Nanobody substitutions at a helix and strand of a Streptomyces hydrolase

The site on this Streptomyces alpha/beta fold hydrolase poses a mixed chemical problem. A strand offers backbone hydrogen bonds, while the neighbouring helix places charged side chains among small nonpolar ones, and a binder has to accommodate both.

Target sequence: MAALELSIWASLGRTAPGGELIETMVAENAVRRIAAESLLAHFPDRDAASRLREIAVPVLVVHGDQDHPEIAAIADRLVADLPDAHGVVVPAADHYLPLRSPERLVDLLLGHLA

Starting nanobody: QVQLQESGGGLVQAGGSLRLSCAASGRTSDLYAMGWFRQAPGKEREFVAAIILRSGSTKYVDSVKGRFTISRDNSKNTVYLEMNSLKPEDTAVYYCGAIDPYYYHLRDEKYYDYWGQGTQVTVSS

All structures are computed, and every outcome reflects a model's assessment of the interface rather than a measurement. Nanobody residues are numbered sequentially along the chain.

At the start, CDR3 pairs with the target strand at Gly87 and Val89, while CDR1 and CDR2 gather around the target's helical Asp76. Each candidate is built from and compared with the reference, the best design so far. Only a substitution that ranks better is carried forward.

The first candidate changes tyrosine 111 to glutamate in CDR3, where the ring rests on target His86. It ranks worse. The model cannot place it reliably, so the loss of ring packing is only a possible cause.

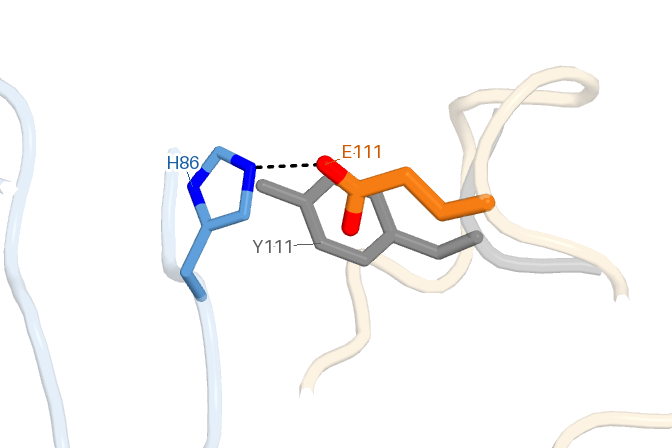
Tyrosine 111 to glutamate beside target His86, with the old side chain gray, the new one orange and target residues blue. Dashes in these pictures mark polar contacts in a single prediction; the description keeps to bonds found in a majority of the models.

Tyrosine 102 to glycine removes a CDR3 side chain lying against target Val89 and Pro91. By the model, this candidate is more likely to bind, and it becomes the reference. The backbone hydrogen bond to Val89 survives, binder Tyr111 gains a hydrogen bond to target His86, and binder Tyr32 stops packing against target Asp76. Glycine may let the loop settle more easily along the strand.

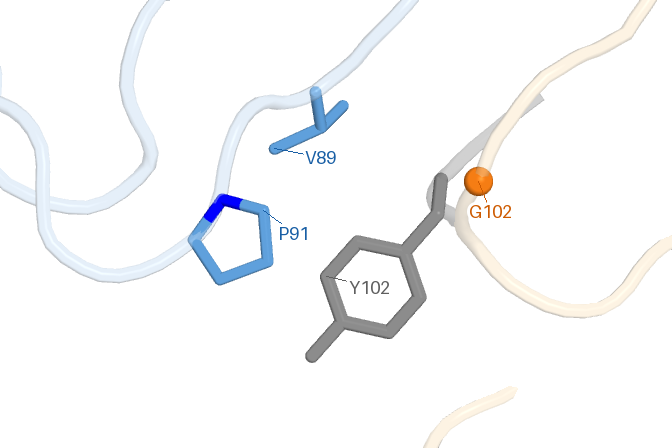
Tyrosine 102 to glycine, with target Val89 and Pro91.

Changing tyrosine 111 to phenylalanine takes the hydroxyl from a residue that now both touches and hydrogen-bonds to target His86. The ranking barely moves. Phe111 keeps the packing, suggesting that the ring matters more than the bond.

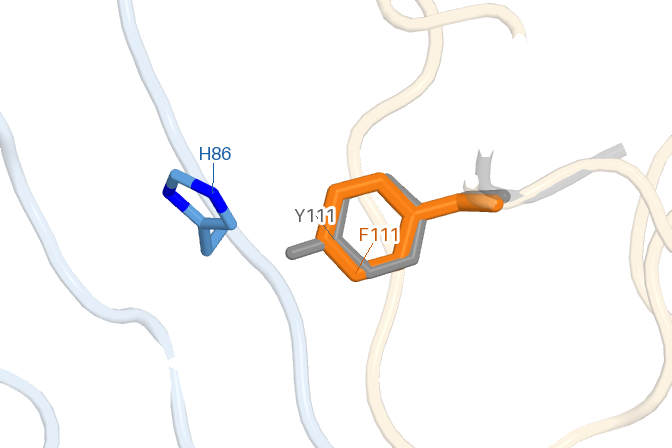
Tyrosine 111 to phenylalanine, with target His86.

In CDR2, lysine 59 to leucine replaces a side chain that touches target Ala80 and hydrogen-bonds to the target backbone at Ala80 and Leu82. The candidate ranks about the same. Leu59 retains only the Ala80 packing, so the lysine's bonds appear dispensable, although several other contacts also shift.

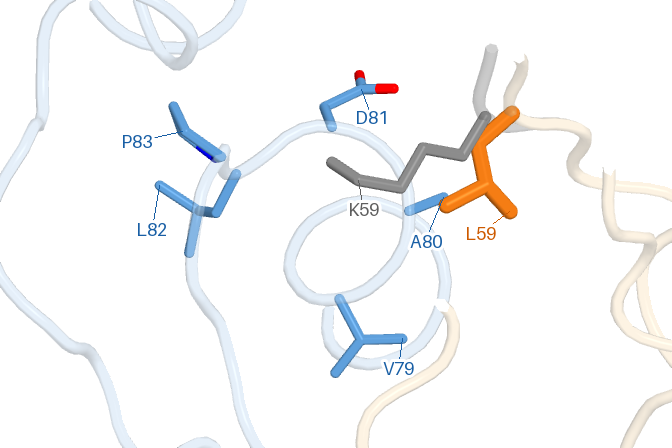
Lysine 59 to leucine, with target Ala80, Leu82 and their neighbours.

Serine 55 to proline alters a CDR2 residue that sits against target Asp76 and hydrogen-bonds to it. The model finds this candidate far less likely to bind and gives no dependable arrangement for it. Proline has neither a hydroxyl nor a backbone NH to offer a carboxylate, and it may also distort the turn.

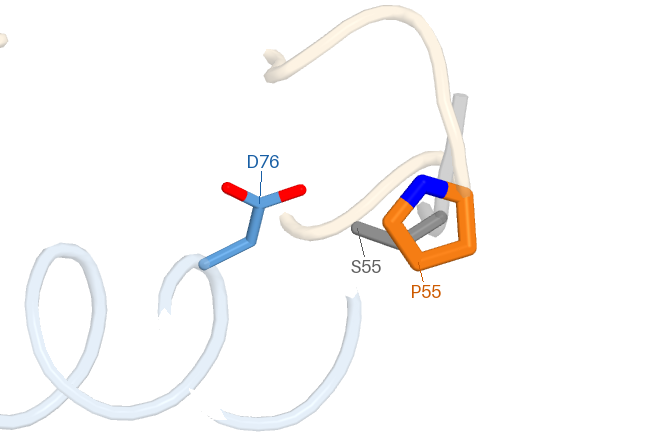
Serine 55 to proline, with target Asp76.

Two positions along, serine 57 to proline changes another residue touching target Asp76. This ranks better and is carried forward. Pro57 keeps the contact, and binder Tyr32 regains its packing against the same aspartate. Proline may favor a suitable loop shape here.

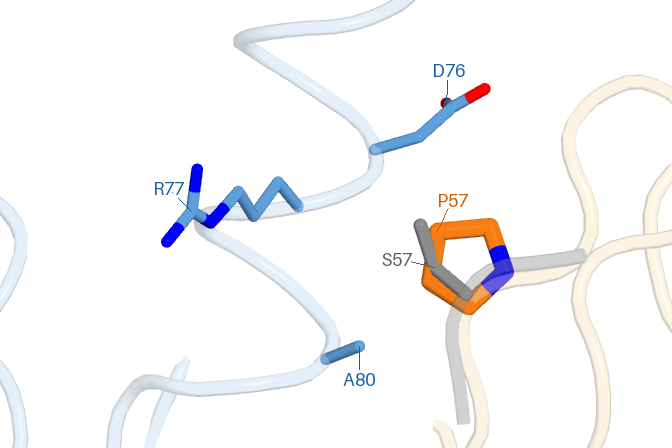
Serine 57 to proline, with target Asp76, Arg77 and Ala80.

Isoleucine 52 to asparagine puts an amide where a nonpolar CDR2 side chain meets target Asp76. The ranking is essentially unchanged. Asn52 keeps the contact and adds a hydrogen bond, but binder Tyr32 and Ser55 stop packing against Asp76, and Ser55 now touches target Ala73. The gains and losses may cancel.

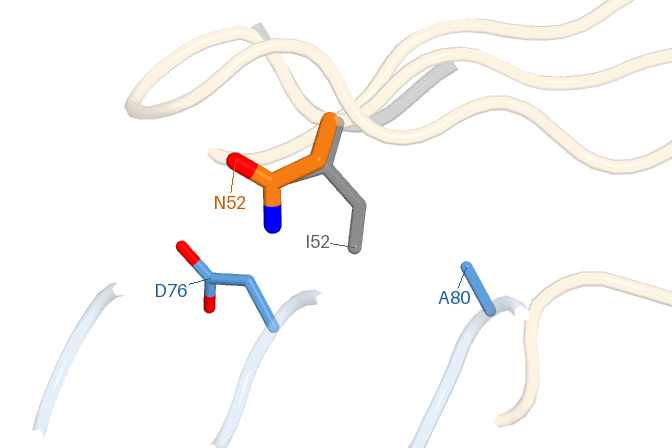
Isoleucine 52 to asparagine, with target Asp76 and Ala80.

Proline 57 to aspartate brings a negative charge to a position resting on target Asp76. It ranks about level with the reference. Asp57 lies against target Arg77 instead, and binder Ser55 loses its hydrogen bond to Asp76. The nearby positive charge may compensate, so proline is not the only residue that suits this position.

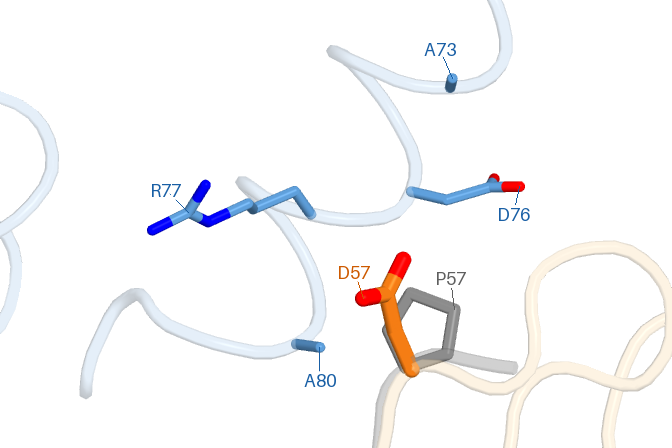
Proline 57 to aspartate, with target Ala73, Asp76, Arg77 and Ala80.

Isoleucine 52 to proline again replaces the branched side chain against target Asp76. This candidate ranks far worse, and its placement is uncertain. Proline's constrained backbone may disturb the start of CDR2.

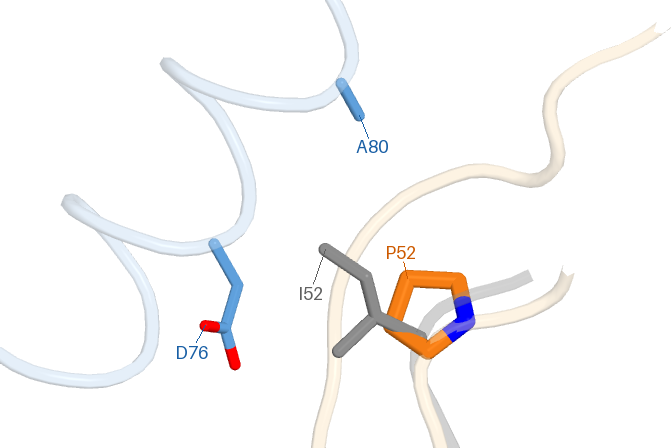
Isoleucine 52 to proline, with target Asp76 and Ala80.

In CDR3, leucine 106 to tyrosine enlarges the residue covering target Val79 and Ala80. Binding becomes far less likely, by the model, and no reliable complex emerges. This nonpolar patch may not accommodate the combined length and polarity of tyrosine.

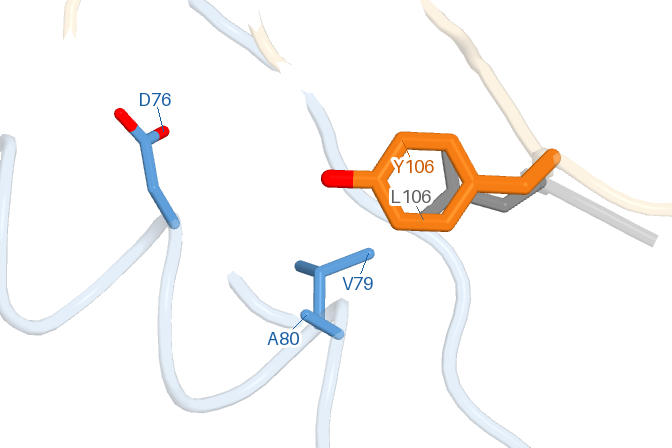
Leucine 106 to tyrosine, with target Asp76, Val79 and Ala80.

Leucine 106 to phenylalanine presents a ring without a hydroxyl to the same two target residues. It ranks about the same as the reference. Phe106 touches only target Val79, and binder Tyr111 loses its hydrogen bond to target His86. Since a ring is tolerated, the hydroxyl is the likely difficulty with tyrosine.

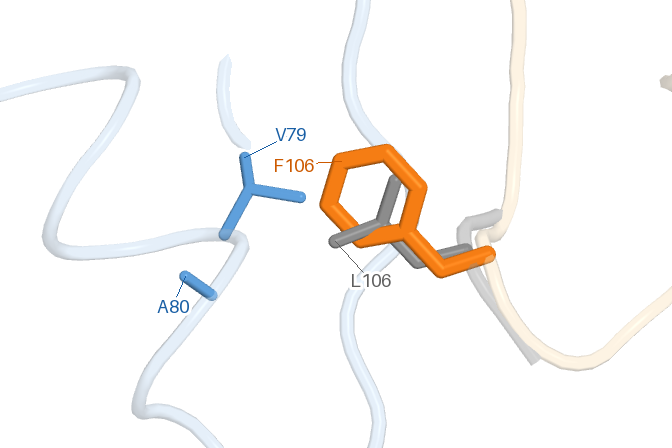
Leucine 106 to phenylalanine, with target Val79 and Ala80.

Tyrosine 111 to phenylalanine recurs, now with binder Pro57 present and the tyrosine still packed and hydrogen-bonded to target His86. Again the ranking holds steady. The ring contact persists, supporting the inference that this hydroxyl adds little.

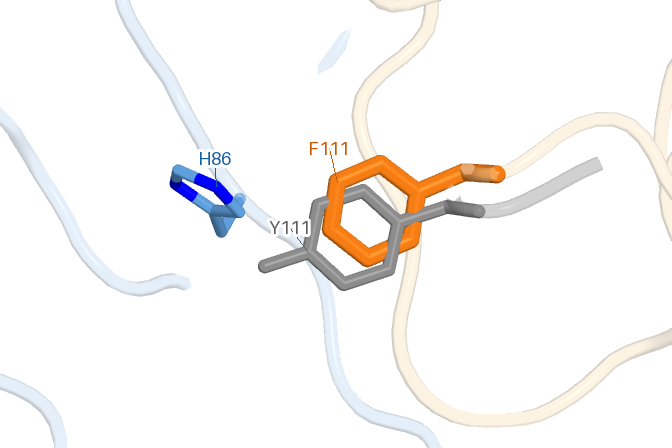
Tyrosine 111 to phenylalanine, beside target His86.

Isoleucine 52 to phenylalanine introduces a ring at that residue's contact with target Asp76. The candidate ranks better and becomes the reference. Phe52 reaches target Val79 as well as Asp76. Binder Tyr32 gains a hydrogen bond to target His63, while binder Ser55 and Pro101 meet target Ala73 and Val89, respectively. Broader packing plausibly outweighs the losses: binder Arg54 gives up its hydrogen bond to His63 and salt bridge with Asp76, and binder Leu106 leaves target Ala80.

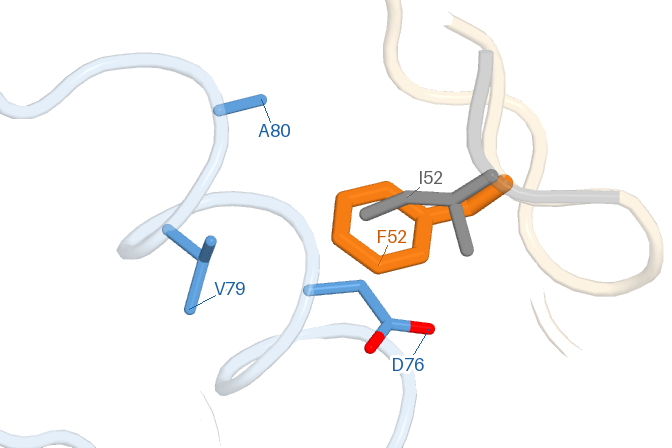
Isoleucine 52 to phenylalanine, with target Asp76, Val79 and Ala80.

In CDR1, tyrosine 32 to valine shortens a side chain that hydrogen-bonds to target His63 and Asp76 and rests against Asp76 and Val89. The model rates it less likely to bind. Val32 keeps only the Val89 contact, probably because it lacks the reach and the hydroxyl to bridge strand and helix.

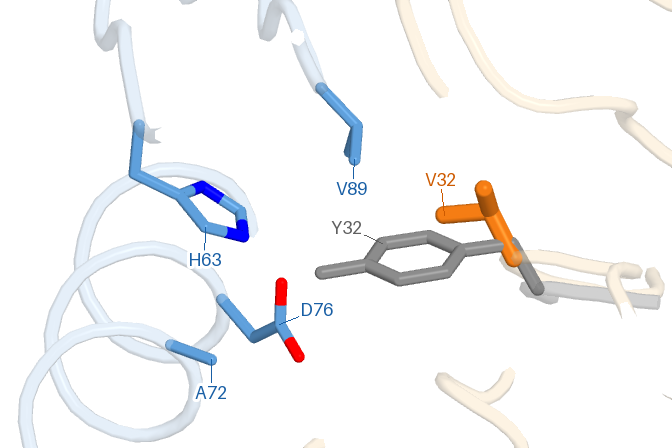
Tyrosine 32 to valine, with target His63, Ala72, Asp76 and Val89.

Tyrosine 103 to serine removes a CDR3 ring spread across target Leu60, His86 and Val88. There is no appreciable change in rank. Ser103 only grazes target Gly87 and Val88, and the contacts do not explain why the lost packing costs so little.

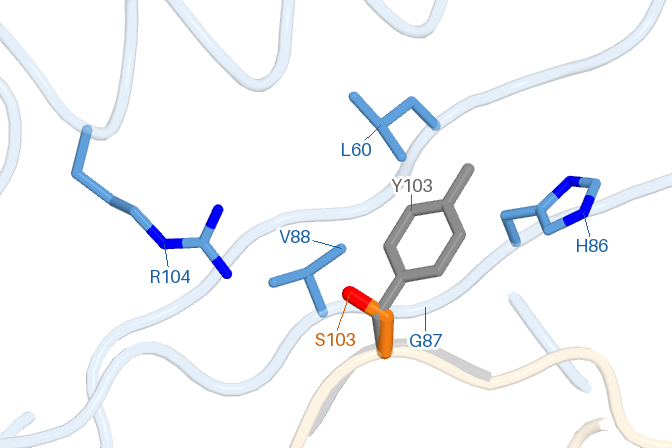
Tyrosine 103 to serine, with target Leu60, His86, Gly87, Val88 and Arg104.

Next along the loop, tyrosine 104 to glycine changes a residue that lies against target Val79 and Gly87 and shares a backbone hydrogen bond with Gly87. It ranks far worse. The backbone bond remains, and binder Phe52 and Leu106 pick up target Ala80, but the ring's packing is gone. Binder Tyr32 also loses its contacts with target His63 and Asp76, suggesting that the ring at 104 helps organize the surrounding interface.

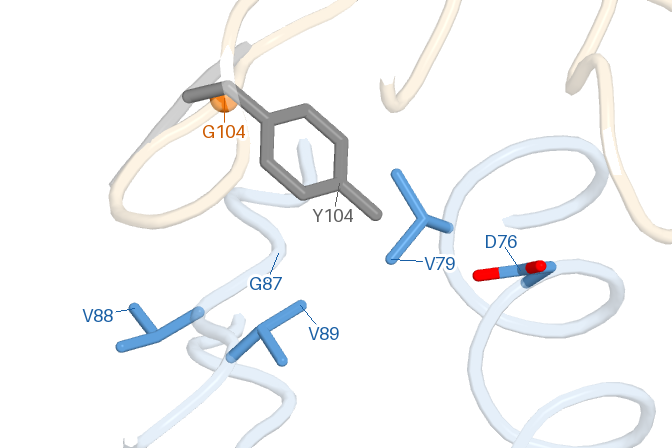
Tyrosine 104 to glycine, with target Asp76, Val79 and Gly87 through Val89.

Tyrosine 104 to arginine exchanges the ring on target Val79 and Gly87 for a long, charged side chain. This too is far less likely to bind, by the model, which yields no trustworthy placement. Size alone seems insufficient, and a charge may be costly against this nonpolar surface.

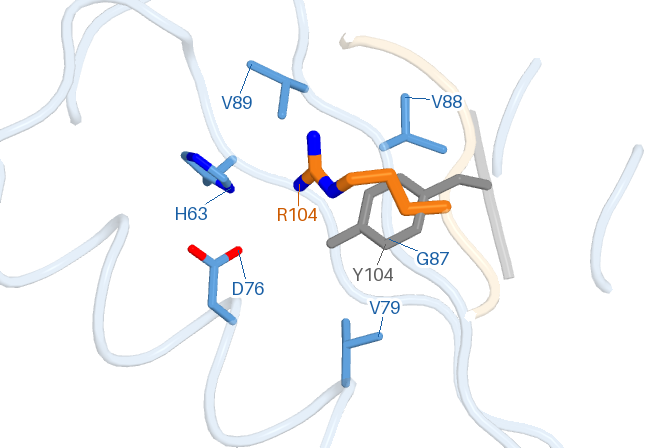
Tyrosine 104 to arginine, with target His63, Asp76, Val79 and Gly87 through Val89.

Phenylalanine 52 to arginine puts a positive charge where the ring covers target Asp76 and Val79. The candidate ranks far worse and has no dependable predicted complex. Although arginine could in principle pair with the aspartate, burying its charge near target Val79 and Arg77 may cost more than that would return.

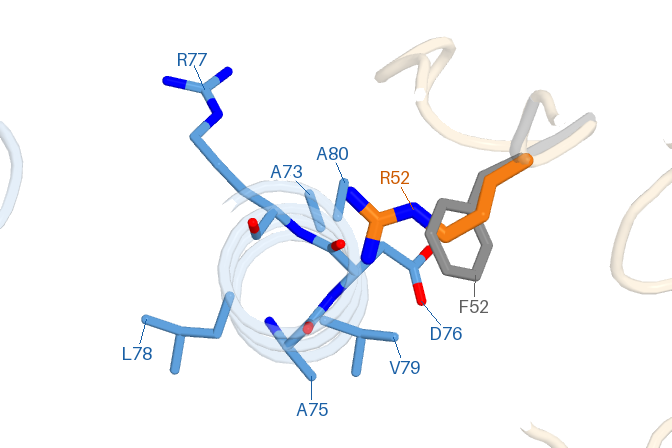
Phenylalanine 52 to arginine, overlaid on the reference's pose, with target Asp76, Arg77, Val79 and their neighbours.

The best design overall carries tyrosine 102 to glycine, serine 57 to proline and isoleucine 52 to phenylalanine. It ranks far better than the start, and its interface is predicted with moderate confidence.

Final nanobody: QVQLQESGGGLVQAGGSLRLSCAASGRTSDLYAMGWFRQAPGKEREFVAAIFLRSGPTKYVDSVKGRFTISRDNSKNTVYLEMNSLKPEDTAVYYCGAIDPGYYHLRDEKYYDYWGQGTQVTVSS

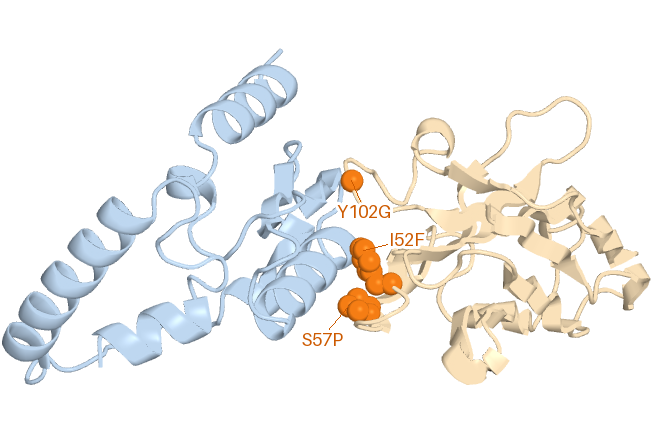
The final complex, with the target pale blue, the binder pale orange and the side chains that differ from the start as orange spheres.

Against this target, the predictions favor a CDR3 whose backbone pairs with target Gly87 and Val89, with glycine at binder position 102 and tyrosine at 104. They favor covering target Val79 with binder Tyr104, Phe52 and a leucine or phenylalanine at 106. Around target Asp76, they favor neutral hydrogen-bond donors, binder Tyr32 and Ser55, with proline or aspartate at 57. Either tyrosine or phenylalanine at binder position 111 suits target His86. Binder His105 also contacts target Asp84 through His86, but its importance is untested, while binder positions 59 and 103 tolerate the substitutions tried.

In the binder, the predictions disfavor proline at 52 or 55, arginine at 52 or 104, glutamate at 111, tyrosine at 106, and trading the ring at 32 or 104 for a small residue.